Researcher: The target is a CHC2 zinc finger domain-containing protein from Bacteroidales, possibly just one domain of it: MMNIEHIKSLSLKDYLANKGYYPVKEYTTYGMYRSPFREESSPSFKVDYRANLWYDFGRGEGGSIIDLVMKLHGCTLSQSIGLLENRVRLALLRRTTLNDR

The starting binder is a nanobody: QVQLVESGGGLVQAGGSLRLSCAASGSAIDYVYNGWYRQAPGKQRELVATIIDADETIYADSVKGRFTISRDNAKNTVYLQMNSLKPEDTAVYYCRHVYPYGGRFLGYWGQGTQVTVSS

Folding the sequences together gives this model.
């Protein structure tokens, strides 16, 4: 159903909002968040909305939504893809179930 | 292969100053994030200072007002000016340069330079 390119295109901003993470400081092209990997008062986690990439300045690393899920869940690449596919599939099933009736 | 070479570390008395440099050899890459990190014995590596956008920087609270990060793109070199040094600044200092490629970040850590601040 979904390939890696489609999964990488899933919005980081929307994913984080769904998880309860919102920018502490926001600009047109990026937002600064408190890192989802630790407790901190000053935001050190950048989400570039145009590139759809994150970078955690506290750790000196970043990546795509796939990399984020891998690090948050401590899982493999294929497990992260499965988690992201399942989220999209469940959202599509809810909408399709309402419409198919 | 690109190597990041730190220099400017050493032994200095408290209250003194050092200027660290990080030169990227053999690279025409336009790095987007440039930073300095440090690691004291028995502790995790921590952010000291980083450039996060064209003119935006982040400093650790412990170094604000004392340290200044700067970049010379013509020399492909990043600097950390460290003033009013304290014994708790003693650590190995690493530079970090990254760029976006292929839907992720590629980048390099330097090998590190020792900074020791005596009381």
């Amino acid at each position: 159903m979904m390939n890696i390119e489609h999964i990488k295109s899933l919005s980081l901003k929307d994913y984080l909002a769904n998880k309860g993470y919102y920018p502490v400081k926001e600009y047109t092209t990026y937002g600064m968040y408190r890192s989802p990997f630790r407790e901190e008062s000053s935001p050190s986690f950048k989400v570039d909305y145009r590139a759809n990439l994150w970078y955690d300045f506290g750790r000196g690393e970043g990546g795509s939504i796939i990399d984020l899920v891998m690090k948050l869940h401590g899982c493999t690449l294929s497990q992260s893809i499965g988690l992201l596919e399942n989220r999209v599939r469940l959202a599509l099933l809810r909408r399709t179930t309402l419409n198919d009736r | 292969q690109v190597q990041l070479v730190e220099s400017g570390g050493g032994l200095v008395q408290a209250g003194g100053s050092l200027r660290l440099s990080c030169a990227a050899s053999g690279s025409a890459i336009d790095y987007v994030y440039n930073g300095w990190y440090r690691q004291a014995p028995g502790k995790q590596r921590e952010l000291v200072a980083t450039i996060i956008d064209a003119d935006e920087t982040i400093y650790a609270d412990s170094v604000k007002g004392r340290f200044t990060i700067s970049r010379d793109n013509a020399k492909n070199t990043v600097y950390l000016q460290m003033n009013s040094l304290k014994p708790e600044d003693t650590a190995v200092y690493y530079c970090r340069h990254v760029y976006p490629y292929g839907g992720r970040f590629l980048g390099y850590w330097g090998q590190g330079t020792q900074v020791t601040v005596s009381s």

How does it sit?

Modeller: The structures and outcomes here are computed, and none reflects a measured affinity. Numbering runs sequentially along each chain, without an antibody scheme.

The target's loop residue Phe57 is surrounded by binder Tyr33, Tyr37, Leu47, Thr50, Ile52 and Ile58. Binder Tyr33 and the Ile52 backbone hydrogen-bond to target Lys46, while binder Tyr37 and Arg96 hydrogen-bond to the target's backbone around Gly60. In CDR3, Val98 and Phe105 rest against Tyr55 on a target strand.

Researcher: What happens with the binder replacements Tyr33→Phe in CDR1 and Val98→Leu in CDR3?

Modeller: Predicted affinity is much lower, and no reliable pose emerges. Phenylalanine lacks the hydroxyl for bonding to target Lys46, and leucine may crowd target Tyr55. Either could be responsible.

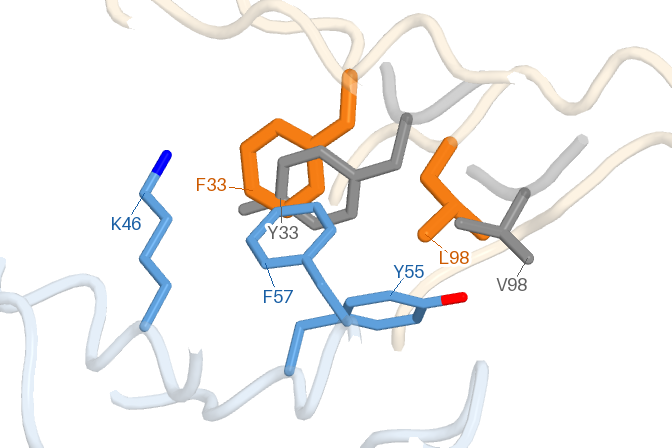
Tyr33→Phe and Val98→Leu near target Lys46, Tyr55 and Phe57, with old side chains gray, new ones orange and target residues blue. These views use one predicted model apiece and draw its polar contacts as dashes; a bond that most other predictions lack is treated as absent in the text.

Researcher: And Ile52→Leu with Glu56→Arg, both in CDR2?

Modeller: Predicted affinity is about the same. Leucine keeps the packing on target Met32 and Phe57 but loses the backbone bond to Lys46. Arginine gains contact with target Tyr27 and a hydrogen bond to Tyr30, which binder Asp53 stops touching. Gains and losses may cancel, and the start remains the current lead.

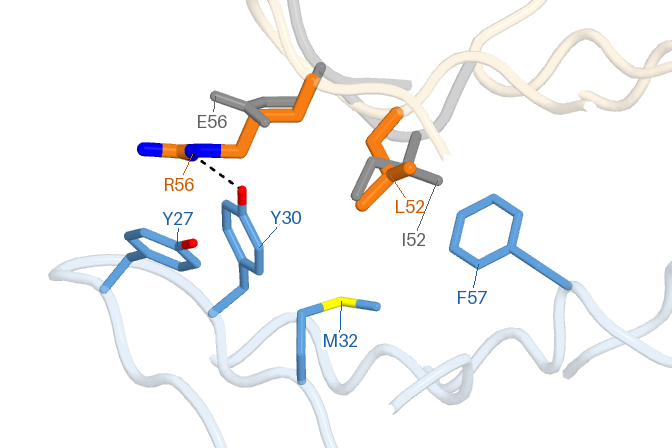
Ile52→Leu and Glu56→Arg with target Tyr27, Tyr30, Met32 and Phe57.

Researcher: What about Tyr33→Asn with Gly103→Ser in CDR3?

Modeller: This variant is far less likely to bind, by the model. Asparagine still hydrogen-bonds to target Lys46 but no longer packs against it or Tyr55, suggesting that the ring matters. Serine only grazes the target. Binder Ile52 loses its backbone bond, and new CDR2 salt bridges apparently cannot compensate.

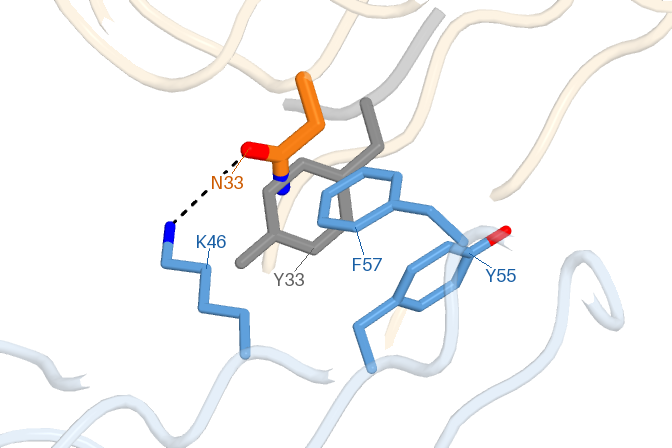
Tyr33→Asn with target Lys46, Tyr55 and Phe57.

Researcher: How does Tyr33→Ile fare with Thr50→Arg in CDR2?

Modeller: The pair is expected to reduce affinity sharply, and the pose is uncertain. Isoleucine cannot hydrogen-bond to target Lys46, while arginine puts a long, charged chain where threonine meets target Phe57.

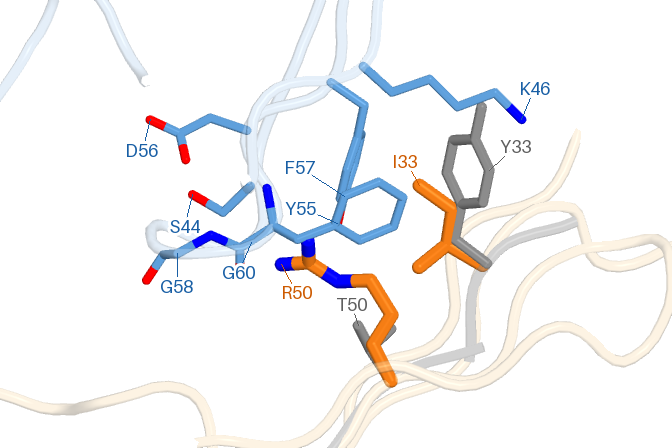
Tyr33→Ile and Thr50→Arg laid onto the earlier design's pose, near target Lys46, Tyr55 and Phe57.

Researcher: What of Gly102→Asp and Gly103→Phe in CDR3?

Modeller: Predicted affinity is far lower. Both glycines barely reach the target. Phenylalanine now lies against the target's helix residue Lys8 and aspartate brushes its Leu53, but binder Ile52 loses its backbone bond. The loop may need glycine's flexibility here.

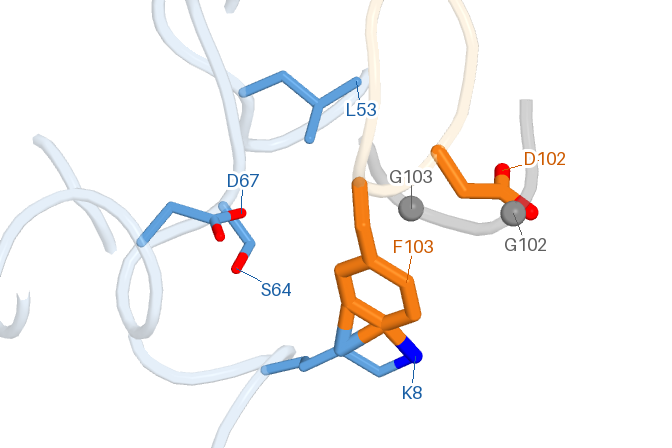
Gly102→Asp and Gly103→Phe with target Lys8, Leu53, Ser64 and Asp67.

Researcher: And Tyr33→Leu with Gly102→Phe?

Modeller: By the model, binding is much less likely, with no dependable pose. Leucine offers neither ring nor hydroxyl to target Lys46, and phenylalanine may constrain CDR3.

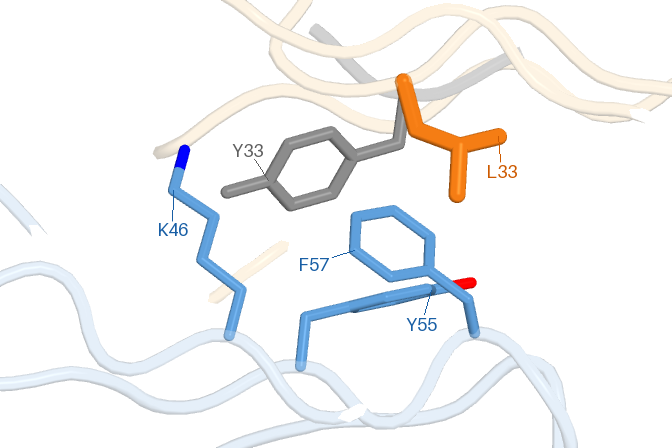
Tyr33→Leu with target Lys46, Tyr55 and Phe57.

Researcher: What does Ile58→Thr in CDR2 do alongside Gly103→Thr?

Modeller: It is expected to reduce affinity greatly, and the binder cannot be placed confidently. Threonine offers target Phe57 less hydrophobic surface than isoleucine, and its branching could also restrict the loop at 103.

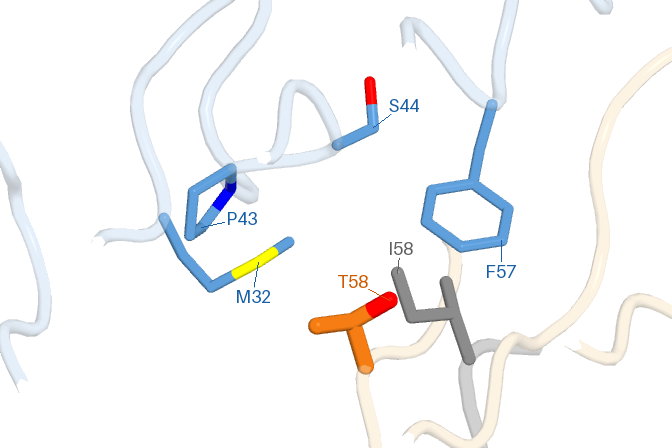
Ile58→Thr with target Met32, Pro43, Ser44 and Phe57.

Researcher: How about Tyr33→His with Asp53→Gly in CDR2?

Modeller: Predicted affinity is much lower. Histidine stays against target Phe57 but loses Lys46 and Tyr55, and glycine gives up most of aspartate's contact with target Tyr30. New contacts elsewhere do not appear to make up for this.

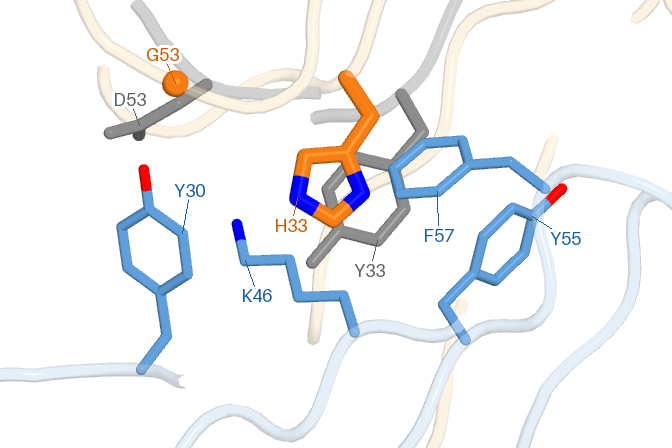
Tyr33→His and Asp53→Gly with target Tyr30, Lys46, Tyr55 and Phe57.

Researcher: And Tyr33→Leu with Ile52→Asp?

Modeller: This variant is far less likely to bind, by the model, and has no trustworthy pose. Besides removing the tyrosine, it puts a charge where isoleucine meets target Met32 and Phe57, which is probably costly.

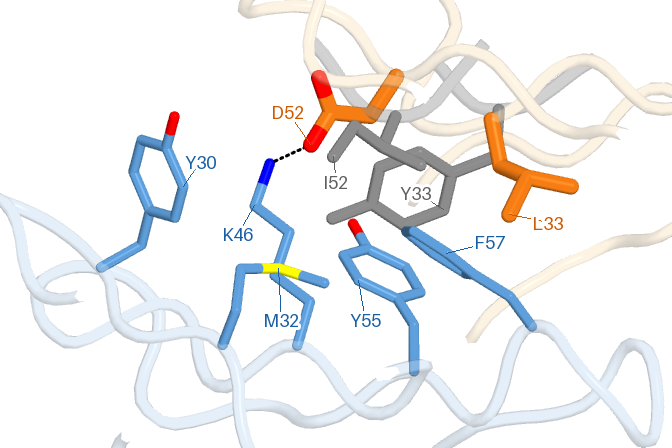
Tyr33→Leu and Ile52→Asp with target Tyr30, Met32, Lys46, Tyr55 and Phe57.

Researcher: What about Asp53→Ser with Phe105→Tyr in CDR3?

Modeller: Predicted affinity is higher, so this becomes the current lead, carrying both replacements. Serine still touches target Tyr30, and tyrosine keeps phenylalanine's place against target Leu53, Tyr55 and Gly62. These unchanged contacts do not explain the gain, and neither replacement can be credited alone.

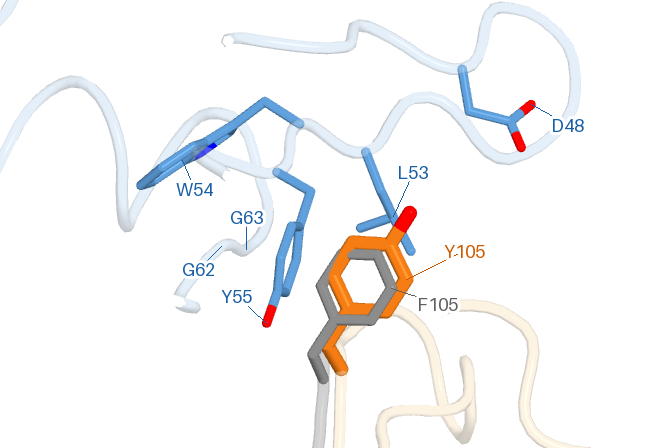
Phe105→Tyr with target Leu53, Trp54, Tyr55 and Gly62.

Researcher: From there, how do Ser53→Trp and Gly102→Trp fare?

Modeller: They are expected to reduce affinity considerably. Trp53 packs against target Tyr30 and hydrogen-bonds to it, but Trp102 finds no lasting partner, and binder Ile52 loses its backbone bond to target Lys46. The added bulk may shift the loops.

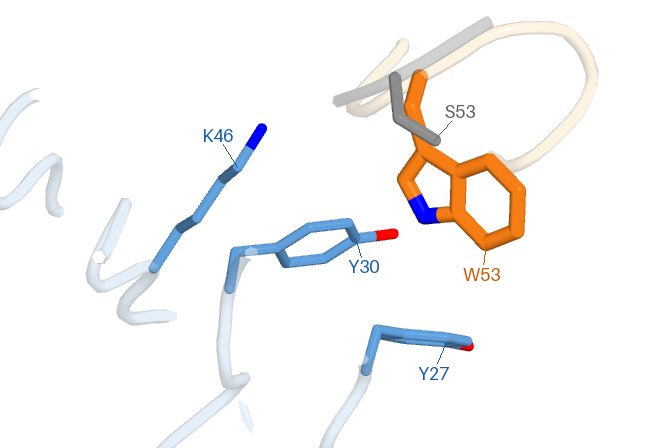
Ser53→Trp with target Tyr27, Tyr30 and Lys46.

Researcher: And Ile58→Leu with Pro100→Glu in CDR3?

Modeller: This variant is more likely to bind, by the model, and becomes the current lead with both replacements. Leucine keeps target Phe57 and also reaches Ser44, while binder Tyr37 regains packing on that phenylalanine. Glutamate, like proline, only skims target Leu53. A snugger fit around Phe57 is plausible, though an effect of glutamate on the loop cannot be excluded.

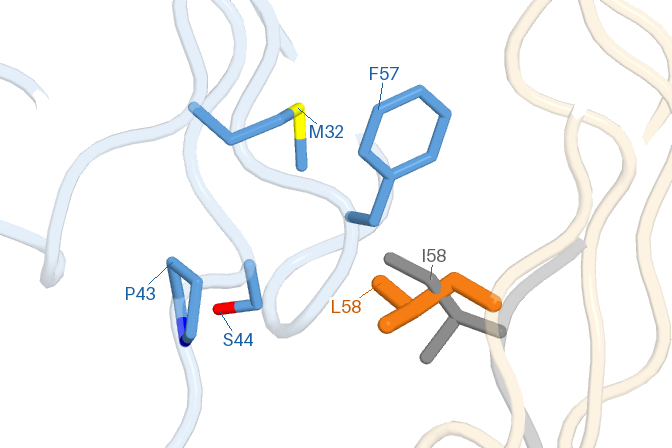
Ile58→Leu with target Met32, Pro43, Ser44 and Phe57.

Researcher: What of Ala28→Thr in CDR1 and Leu106→Tyr in CDR3?

Modeller: Predicted affinity is essentially unchanged, and the current lead stays. Neither position holds a steady contact with the target before or after, which probably explains the tolerance.

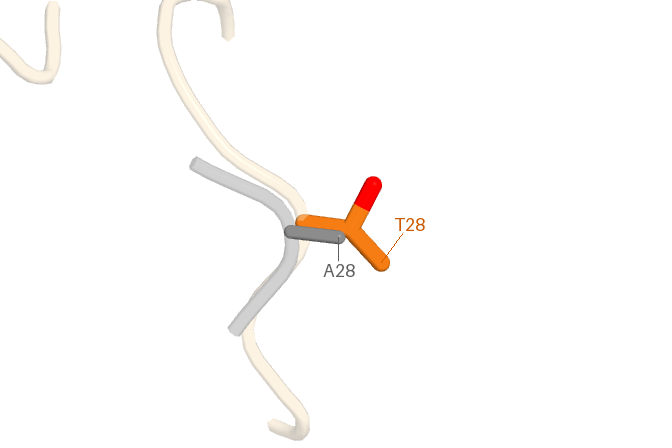
Ala28→Thr, with no target residue close enough to draw.

Researcher: How about Leu58→Ala with Arg96→Val in CDR3?

Modeller: Binding is far less likely, by the model, and no convincing pose forms. Alanine is probably too short to cover target Ser44 and Phe57. Valine cannot make the hydrogen bonds that arginine forms in the current lead with target Tyr55 and the Gly60 backbone.

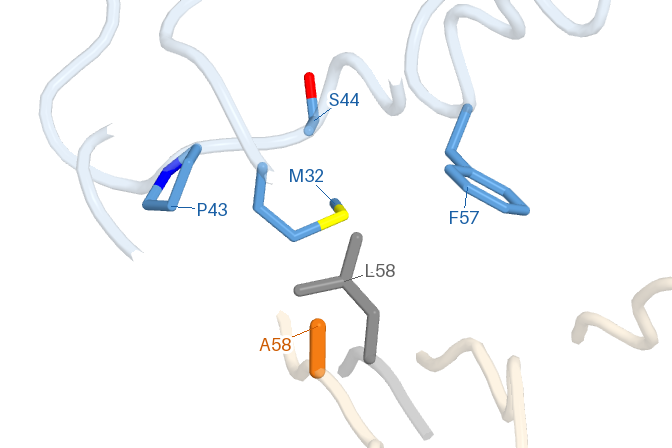
Leu58→Ala with target Met32, Pro43, Ser44 and Phe57.

Researcher: And Ile52→Leu with Arg96→Gly?

Modeller: Predicted affinity is much lower. Leucine preserves isoleucine's contacts, whereas glycine loses arginine's hydrogen bonds and binder Tyr37 slips off target Phe57. Since Leu52 is tolerated in an earlier variant, losing arginine is the likelier cause.

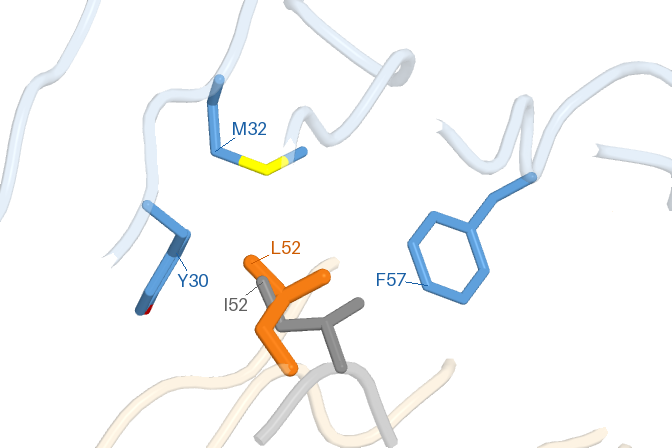
Ile52→Leu with target Tyr30, Met32 and Phe57.

Researcher: What happens with Thr50→Arg and Glu56→Leu?

Modeller: A large reduction in affinity is expected, with the pose unresolved. Glutamate only brushes target Tyr27 and Tyr30, so crowding of target Phe57 by arginine is the stronger suspect, though unproven.

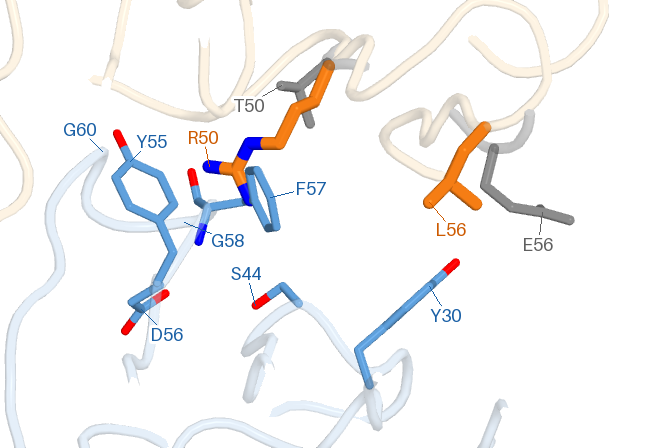
Thr50→Arg and Glu56→Leu laid onto the earlier design's pose, near target Tyr30, Ser44 and Phe57.

Researcher: And Ser53→Ala with Gly103→Asn?

Modeller: The variant is about as likely to bind, by the model, and the current lead stays. Alanine keeps the packing on target Tyr30 without the hydrogen bond serine makes there, so that bond seems dispensable. Asparagine remains at the interface's edge, showing that 103 need not be glycine.

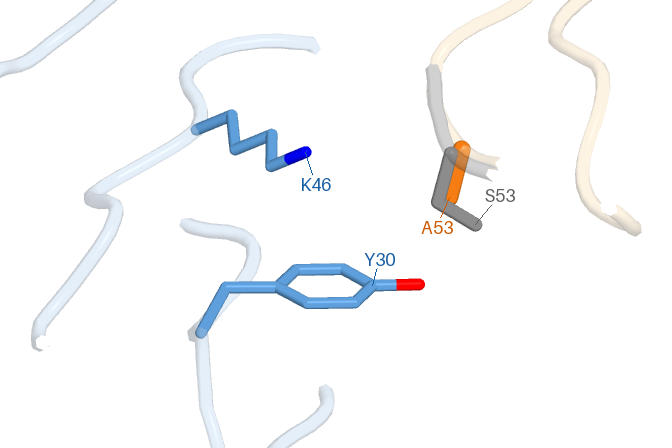
Ser53→Ala with target Tyr30 and Lys46.

Researcher: What about Ile51→Val and Glu56→Pro in CDR2?

Modeller: Predicted affinity is far lower. Both positions lose their faint contacts, binder Ile52 loses its backbone bond to target Lys46, and binder Ser53 leaves target Tyr30. Proline's rigid backbone may reshape CDR2, although valine could contribute.

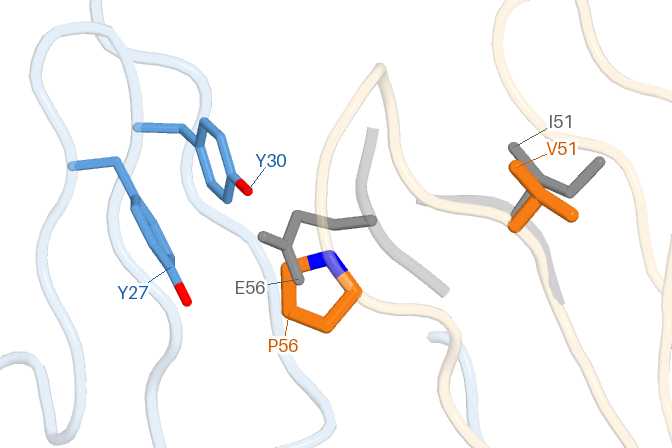
Ile51→Val and Glu56→Pro with target Tyr27 and Tyr30.

Researcher: Which design is best overall?

Modeller: The one carrying Asp53→Ser, Ile58→Leu, Pro100→Glu and Phe105→Tyr. Its predicted affinity is higher than the start's, and its interface is modelled with confidence: QVQLVESGGGLVQAGGSLRLSCAASGSAIDYVYNGWYRQAPGKQRELVATIISADETLYADSVKGRFTISRDNAKNTVYLQMNSLKPEDTAVYYCRHVYEYGGRYLGYWGQGTQVTVSS

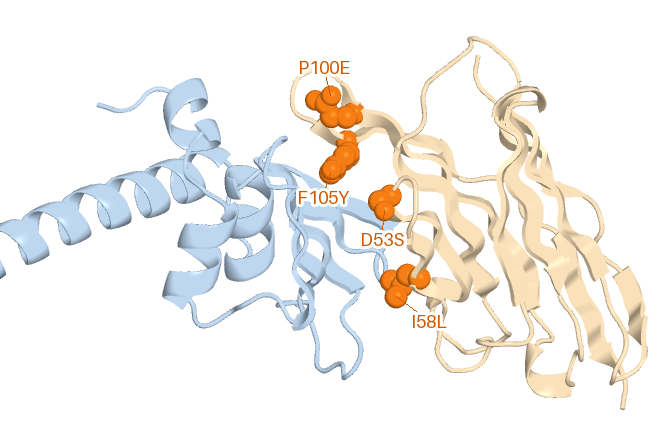
The final complex, with the target pale blue, the binder pale orange and the side chains that differ from the start as orange spheres.

Researcher: What does this target want from a binder?

Modeller: The predictions favor enclosing target Phe57 with binder Tyr33, Tyr37, Leu47, a compact Thr50, and sizeable aliphatic residues at 52 and 58. Tyr33 supplies both a ring and a hydrogen bond to target Lys46, and every variant replacing it has much lower predicted affinity, though always with a second replacement.

They also favor Arg96 bonding to target Tyr55 and the Gly60 backbone, Val98 and an aromatic residue at 105 against that tyrosine, and a small residue at 53 beside target Tyr30. Because replacements come in pairs, individual effects remain inferences. On that basis, avoid charge at 50 or 52, shrinking 58, proline at 56 and replacing Gly102.